Researcher: The target is a lumazine-binding protein from Flavobacteriaceae.

Target sequence: MKYTLLFFSMFISTLSISQESLSTANGKIIVGIFMNGYQAGDTLKMKSVMHPNMTMQRAYLSEEQENLLLYIKSSDLLNYAANAGKKLVWEEKLTDYIVNSDGNIAHIWVSYEYYKDGKFNHCGANSFTLVYTDESWKILNIIDSIRIGSCNKE

Starting nanobody: EVQLVESGGGLVQPGRSLTLSCAASGFISDKVIMGWYRQAPGKQRELVAAILVKYELYADSVKGRFTISRDNAKNSIYLQMNSLRPEDTALYYCARARVRPSGGDDFYWGQGTQVTVSS

The predicted pose of the binder on its target:
Amino acid sequence: MKYTLLFFSMFISTLSISQESLSTANGKIIVGIFMNGYQAGDTLKMKSVMHPNMTMQRAYLSEEQENLLLYIKSSDLLNYAANAGKKLVWEEKLTDYIVNSDGNIAHIWVSYEYYKDGKFNHCGANSFTLVYTDESWKILNIIDSIRIGSCNKE
Amino acid sequence: EVQLVESGGGLVQPGRSLTLSCAASGFISDKVIMGWYRQAPGKQRELVAAILVKYELYADSVKGRFTISRDNAKNSIYLQMNSLRPEDTALYYCARARVRPSGGDDFYWGQGTQVTVSS
Repeated sequence: MKYTLLFFSMFISTLSISQESLSTANGKIIVGIFMNGYQAGDTLKMKSVMHPNMTMQRAYLSEEQENLLLYIKSSDLLNYAANAGKKLVWEEKLTDYIVNSDGNIAHIWVSYEYYKDGKFNHCGANSFTLVYTDESWKILNIIDSIRIGSCNKE
Repeated sequence: EVQLVESGGGLVQPGRSLTLSCAASGFISDKVIMGWYRQAPGKQRELVAAILVKYELYADSVKGRFTISRDNAKNSIYLQMNSLRPEDTALYYCARARVRPSGGDDFYWGQGTQVTVSS
């Protein structure tokens, strides 16, 4: 008597060990929500992706060719957006993203172009530092840098 | 393992409307980014709309015409597409953000639903 044993391959589902990390696509969406809120003057939308203790600086070159740093309170940024947003004919267009993440921290480098009244005004970059807390990624710091005449505009 | 099932695609005339639906097989926190991406032949997959909690993000090409919404009780998102144009023709994918990227993928993807806008 010959018995043929048919073995069904059982897929053993293993539980994946998950580690917190910010993906490039998710980073783009978080920054996009922040910038859309800023452009629209929607401070609740901005706050949805801001850490309560978010800080901001602007790095710039003075007329005297000194490298300077302007400190911007997050409350002042929010007030500016709220007062300017609905009257604005300016626009920031985000062009390129570089996302690096390790564990509960991430960094996003974003190139942008700034338009006023539909006309190109300047370009620059934003450096975003993010942290994972309270089950979400939050922007903890922004450093803005402005460049004129060195943009890759075509 | 979370599965995403899209529905509602089809062939429509320009100027018409469609509603896409995406049902998830399990609970998804509203703190998880969900969205719609599309891919036309010979083009890269592009974001159409995303939602985080109740806050929406749209591609410039669809602002004012498309609306994303979320129903947390049904583990579902929707895309209302109004004033459809031939350039909206694409395979539309539901996406759920991965907390930890694996193998380079940033999202769990559905299989896609075809939208064709033609006379």

All structures and outcomes here are computed predictions, untested by experiment.

Numbering sequentially along each chain, what do the binder mutations E56L in CDR2 and V99L in CDR3 do?

Modeller: The design ranks far below the starting nanobody, our reference until something outperforms it. Binder Glu56 and Val99 hydrogen-bond through their backbones to target Lys45 and Ser21, respectively, and Val99 rests against target Glu20. With both leucines, the binder cannot be placed reliably. Leucine could make the same backbone bonds, so the cause is unclear.

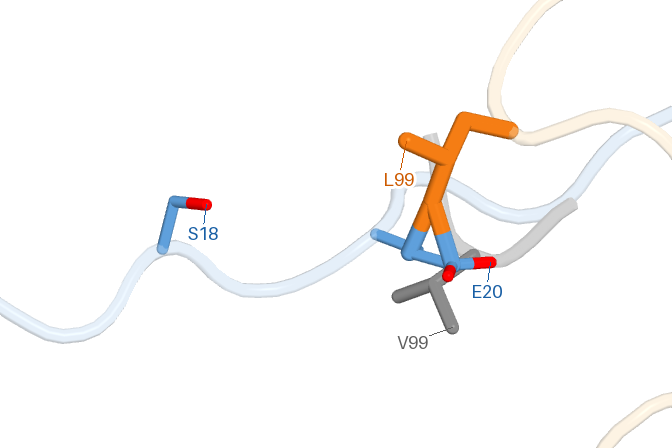
V99L near target Ser18 and Glu20, with the old side chain gray, the new one orange and target residues blue. These views use one predicted model apiece and draw its polar contacts as dashes; the text follows the consensus of the predictions, so the two can differ.

Researcher: What about D106L, in CDR3?

Modeller: It underperforms in silico. Binder Asp106 lies against target Ser23 and Ala25 and hydrogen-bonds to the Ala25 backbone. Leucine's side chain cannot make that bond and may be too bulky here, though its placement is uncertain.

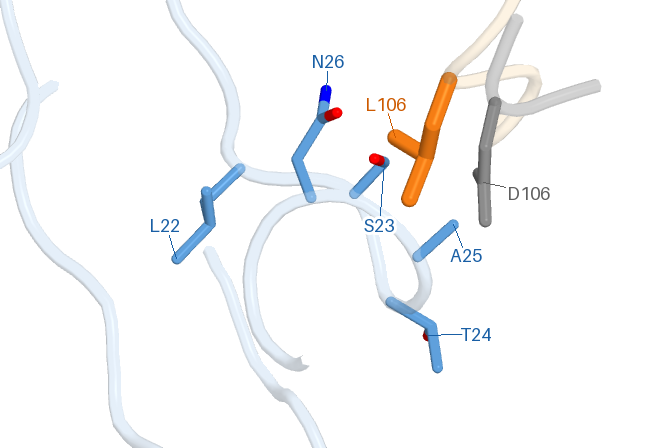
D106L laid onto the earlier design's pose, beside target Ser23, Ala25 and Asn26.

Researcher: How does I33Y in CDR1 fare?

Modeller: The modelled interface deteriorates sharply. Binder Ile33 fits against Asn26 and Ile29 on a target helix, whereas tyrosine yields no dependable arrangement. Its larger ring probably crowds that helix.

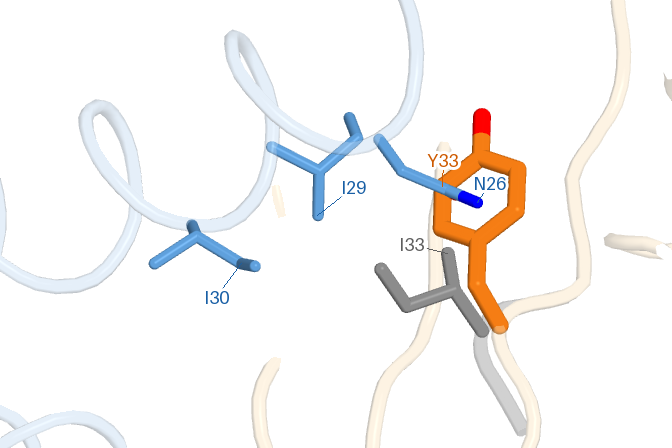
Binder I33Y with target Asn26, Ile29 and Ile30.

Researcher: And D106L together with its neighbour F107Y?

Modeller: That pair ranks much lower. Binder Phe107 covers target Ala25 and Ile29, a nonpolar patch where an added hydroxyl may lack a partner. The new complex is too uncertain to confirm this, and D106L is already unfavorable alone.

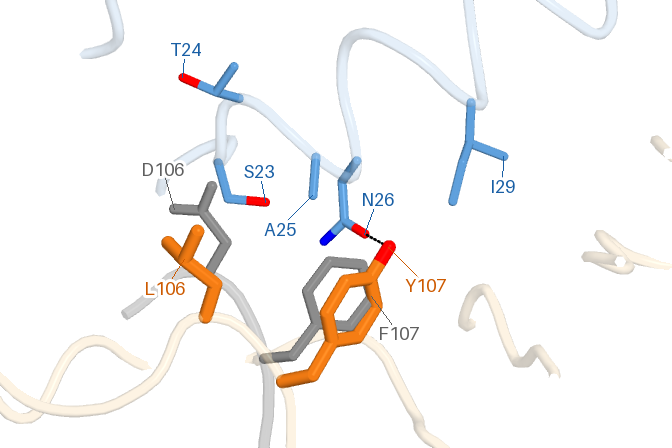
F107Y and D106L near target Ser23, Ala25 and Ile29.

Researcher: What happens with L57D in CDR2, plus V99N and P101G in CDR3?

Modeller: They are predicted to weaken binding greatly. In the reference, binder Leu57 meets target Ile29 and Gly32, Val99 meets target Glu20 and Ser21, and Pro101 meets target Ser21 and Ser23. The variant has no trustworthy pose. A charge against the nonpolar helix face is a plausible cause, but this design cannot separate the mutations.

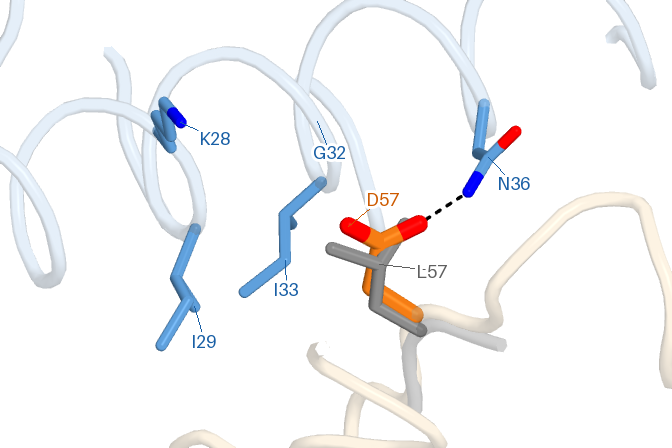
L57D facing target Ile29, Gly32 and Ile33.

Researcher: How about Y55D in CDR2, with D106N and F107I?

Modeller: This design underperforms badly in silico. Binder Tyr55 normally lies across target Leu44, Lys45 and Ser48. The mutations remove both its ring and that of Phe107, and neutralize Asp106. Lost aromatic surface may be why the prediction settles on no clear arrangement.

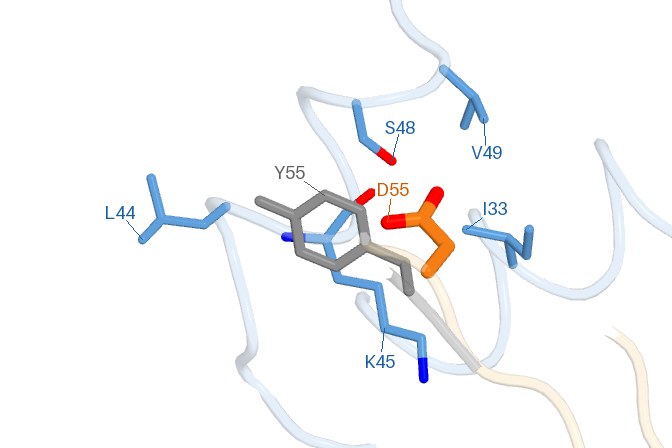
Y55D laid onto the earlier design's pose, near target Leu44, Lys45 and Ser48.

Researcher: What if I33Y comes with Y55W and the CDR3 mutation R98M?

Modeller: It falls far down the ranking, and its contacts cannot be read with confidence. Binder Arg98 bonds to target Asn26 through its backbone, which methionine could also do, while tryptophan enlarges the ring beside target Leu44. I33Y alone causes a large drop, so the other mutations cannot be judged.

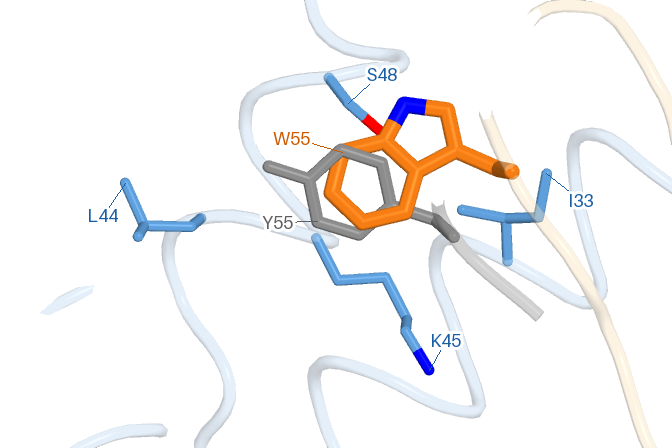
Y55W beside target Ile33, Leu44, Lys45 and Ser48.

Researcher: What does P101G do by itself?

Modeller: It outperforms the start in silico and becomes the reference. Binder Pro101 presses against target Ser21 and Ser23, while glycine only grazes target Gln19 and Ser21. Added contact therefore does not explain the gain. Removing the proline ring may let CDR3 settle more comfortably.

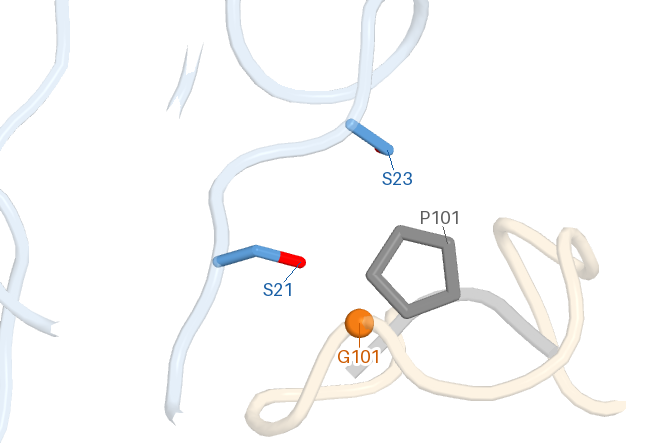
P101G next to target Ser21 and Ser23.

Researcher: On that background, what about Y55W with R100H in CDR3?

Modeller: The pair ranks lower. Binder Trp55 keeps the tyrosine's contacts with target Leu44, Lys45 and Ser48. Binder His100 touches target Glu20 as arginine does, adding a hydrogen bond to it and contact with target Tyr132. These contacts do not explain the decline, and neither mutation is kept.

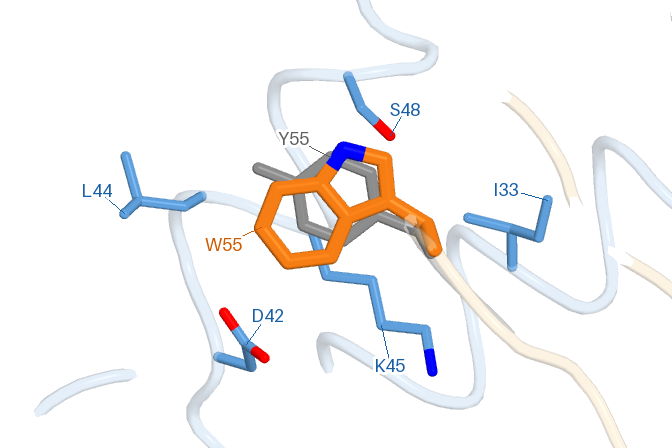
Y55W among target Asp42, Leu44, Lys45 and Ser48.

Researcher: How do E56P, V99L and D106A do together?

Modeller: The modelled interface improves, and all three join P101G in the reference. Binder Pro56 retains the backbone bond to target Lys45. Leu99, like the valine in this background, only brushes the target around Tyr132 and Trp137. Ala106 trades the aspartate's contact with target Ser23 and Ala25 for a backbone bond to target Asn26, and binder Arg100 gains contact with target Tyr132. CDR3 may be reseating, but no single mutation can take the credit.

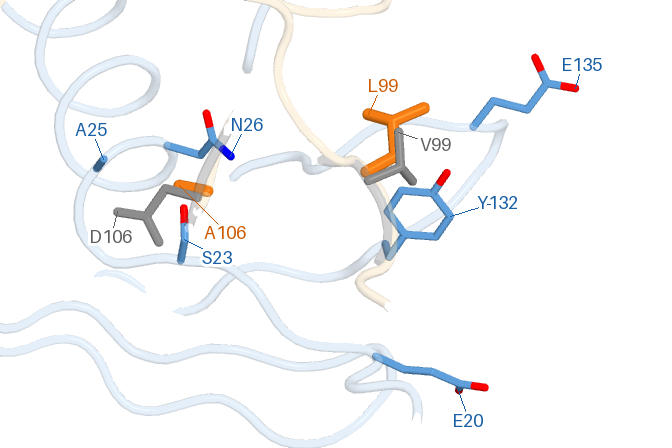
D106A and V99L with target Ser23, Ala25, Asn26 and Tyr132.

Researcher: What comes of K31H in CDR1 with Y55A?

Modeller: Binding is predicted to weaken considerably. Binder Lys31 hydrogen-bonds to the backbone of target Asp134, whereas histidine leans on target Ser136. Ala55 still reaches target Lys45 but loses Leu44 and Ser48. Either loss could matter, and new contact between binder Pro56 and target Lys45 apparently does not compensate.

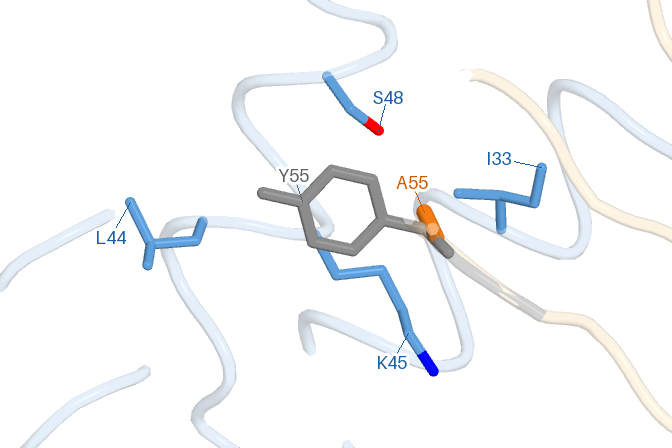
Y55A opposite target Leu44, Lys45 and Ser48.

Researcher: And V32I in CDR1, combined with L57D and A106S?

Modeller: The design ranks far lower, with no reliable docking. Binder Val32 has no steady target contact, and serine could preserve Ala106's backbone bond to target Asn26. That leaves L57D, facing target Ile29 and Gly32, as the likeliest suspect.

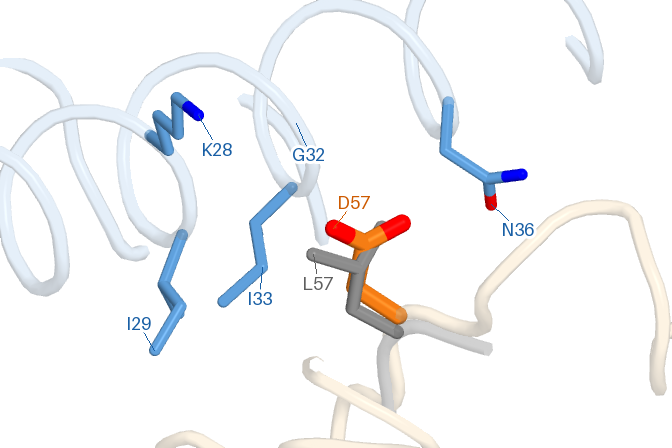
L57D near target Lys28, Ile29, Gly32 and Asn36.

Researcher: What does Y55F change?

Modeller: The ranking is essentially unchanged, and the reference keeps tyrosine. Phenylalanine covers the same target residues, Leu44, Lys45 and Ser48, suggesting that the ring does the work and the hydroxyl adds little.

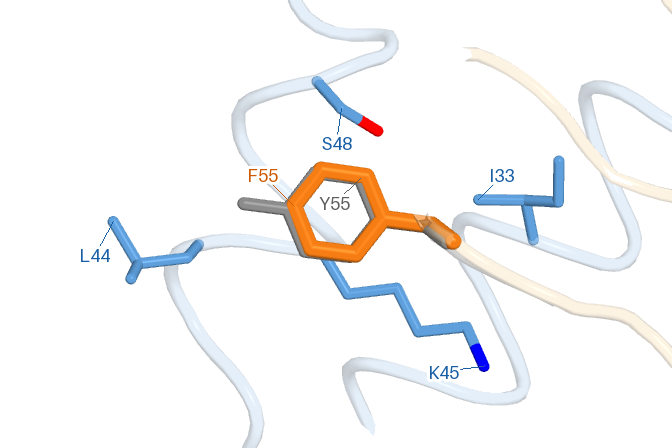
Y55F against target Leu44, Lys45 and Ser48.

Researcher: And L57D alone?

Modeller: It underperforms severely in silico. Replacing the leucine against target Ile29 and Gly32 is enough to leave the binder without a credible pose. Aspartate would probably have to shed water against a surface that offers its charge nothing in return. This could account for both earlier designs containing it.

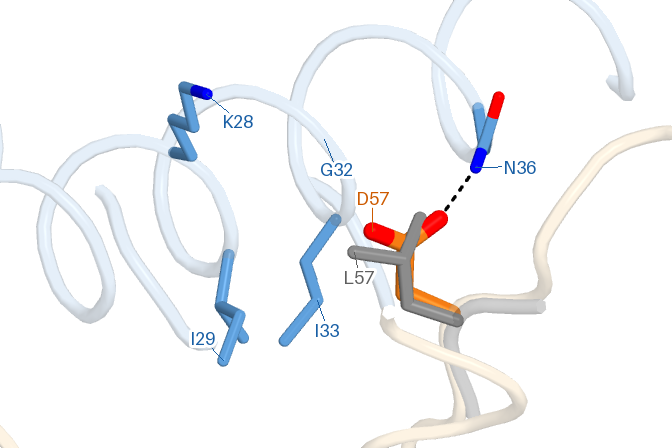
L57D alongside target Ile29, Gly32 and Ile33.

Researcher: What about V53G in CDR2 with L99P?

Modeller: This design ranks higher and becomes the reference. Binder position 53 makes no steady contact before or after, and Pro99 gives up leucine's light touches on target Ser21, Tyr132, Glu135 and Trp137. Binder Arg100 also loses a salt bridge to target Glu20, and Ala106 its bond to target Asn26. The contacts leave the gain unexplained; more favorable loop shapes are one possibility.

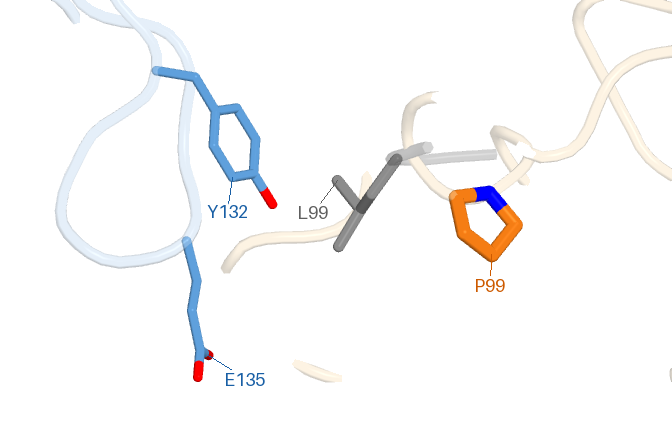
L99P near target Tyr132 and Glu135.

Researcher: How do A50Y in CDR2 and G104H in CDR3 fare?

Modeller: The modelled interface deteriorates greatly, and the binder's position becomes uncertain. Binder Ala50 sits directly against target Ile29, while Gly104 only skims target Gln19. Tyrosine may not fit where a methyl group does, although losing the glycine could also strain CDR3.

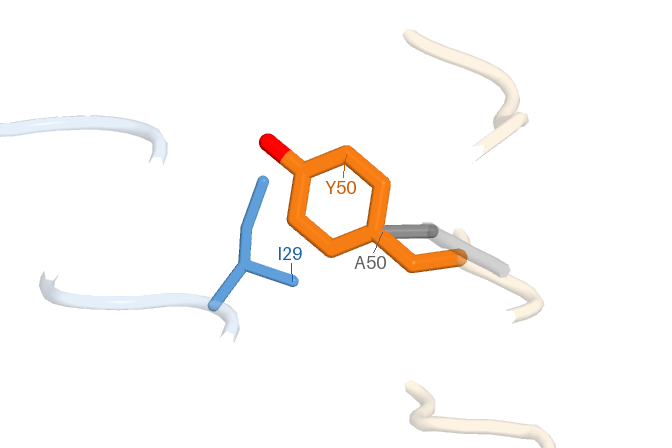
A50Y beside target Ile29.

Researcher: What does Y55D do on its own?

Modeller: It is predicted to weaken binding markedly. Binder Asp55 touches target Lys45 and hydrogen-bonds to Ser48, but loses the ring's packing against Leu44 and Ser48. A polar bond seems a poor substitute for broad aromatic coverage.

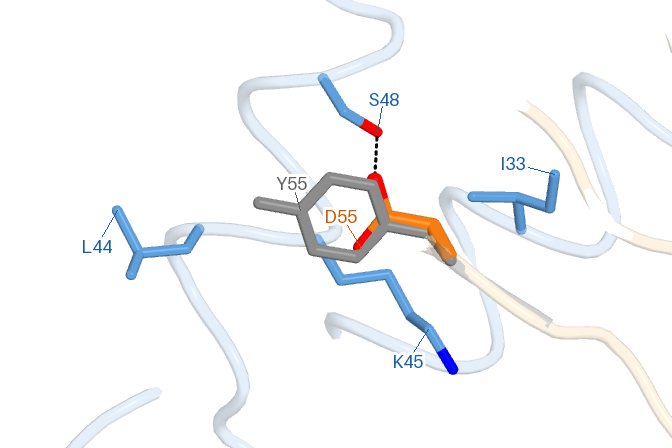
Y55D with target Leu44, Lys45 and Ser48.

Researcher: And P56E with A106D, restoring those starting residues?

Modeller: The design ranks lower, so proline and alanine stay. Either residue at binder position 56 makes the backbone bond to target Lys45. Asp106 sits closer than alanine to target Ser23 and Ala25 and bonds to Ser23, yet binder Arg100 loses contact with target Tyr132. That contact appears when E56P and D106A are introduced with V99L, so the pair may help position Arg100.

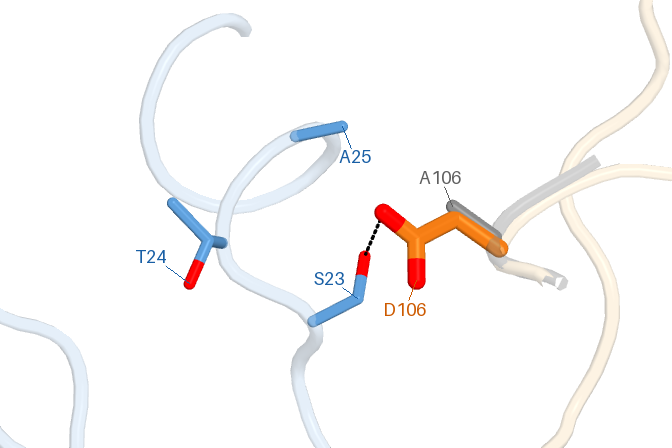
A106D near target Ser23, Thr24 and Ala25.

Researcher: Which design is best overall?

Modeller: The one carrying V53G, E56P, V99P, P101G and D106A relative to the start. It ranks far higher than the starting nanobody, and its interface is predicted with confidence.

Final sequence: EVQLVESGGGLVQPGRSLTLSCAASGFISDKVIMGWYRQAPGKQRELVAAILGKYPLYADSVKGRFTISRDNAKNSIYLQMNSLRPEDTALYYCARARPRGSGGDAFYWGQGTQVTVSS

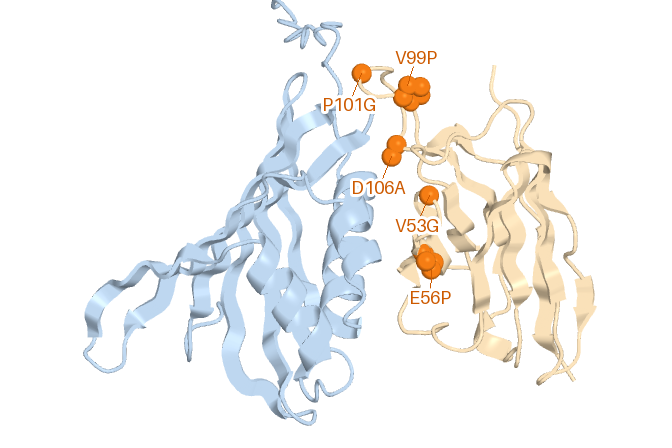
The whole final complex, with the target pale blue, the binder pale orange and side chains that differ from the start as orange spheres.

Researcher: What does this target want from a binder?

Modeller: The predictions favor a close, nonpolar fit along the target helix spanning Ala25 to Ile33. Binder Ile33, Ala50 and Leu57 surround target Ile29, while binder Leu52 meets target Ile33 and binder Phe107 meets target Ala25. Binder position 55 is best served by tyrosine or phenylalanine over target Leu44, Lys45 and Ser48.

Polar contacts flank this core. Binder Lys31 bonds to the backbone of target Asp134, and the backbone of binder Pro56 to target Lys45. Binder Arg100 lies against target Ser21, Tyr132 and Trp137 and bonds to target Asn104 and the Gly103 backbone.

In the binder loops, the predictions favor Gly101, Pro56 with Ala106, and Gly53 with Pro99, perhaps for their effect on shape. They disfavor aspartate at 55 or 57, tyrosine at 33 and leucine at 106, and possibly bulk at 50.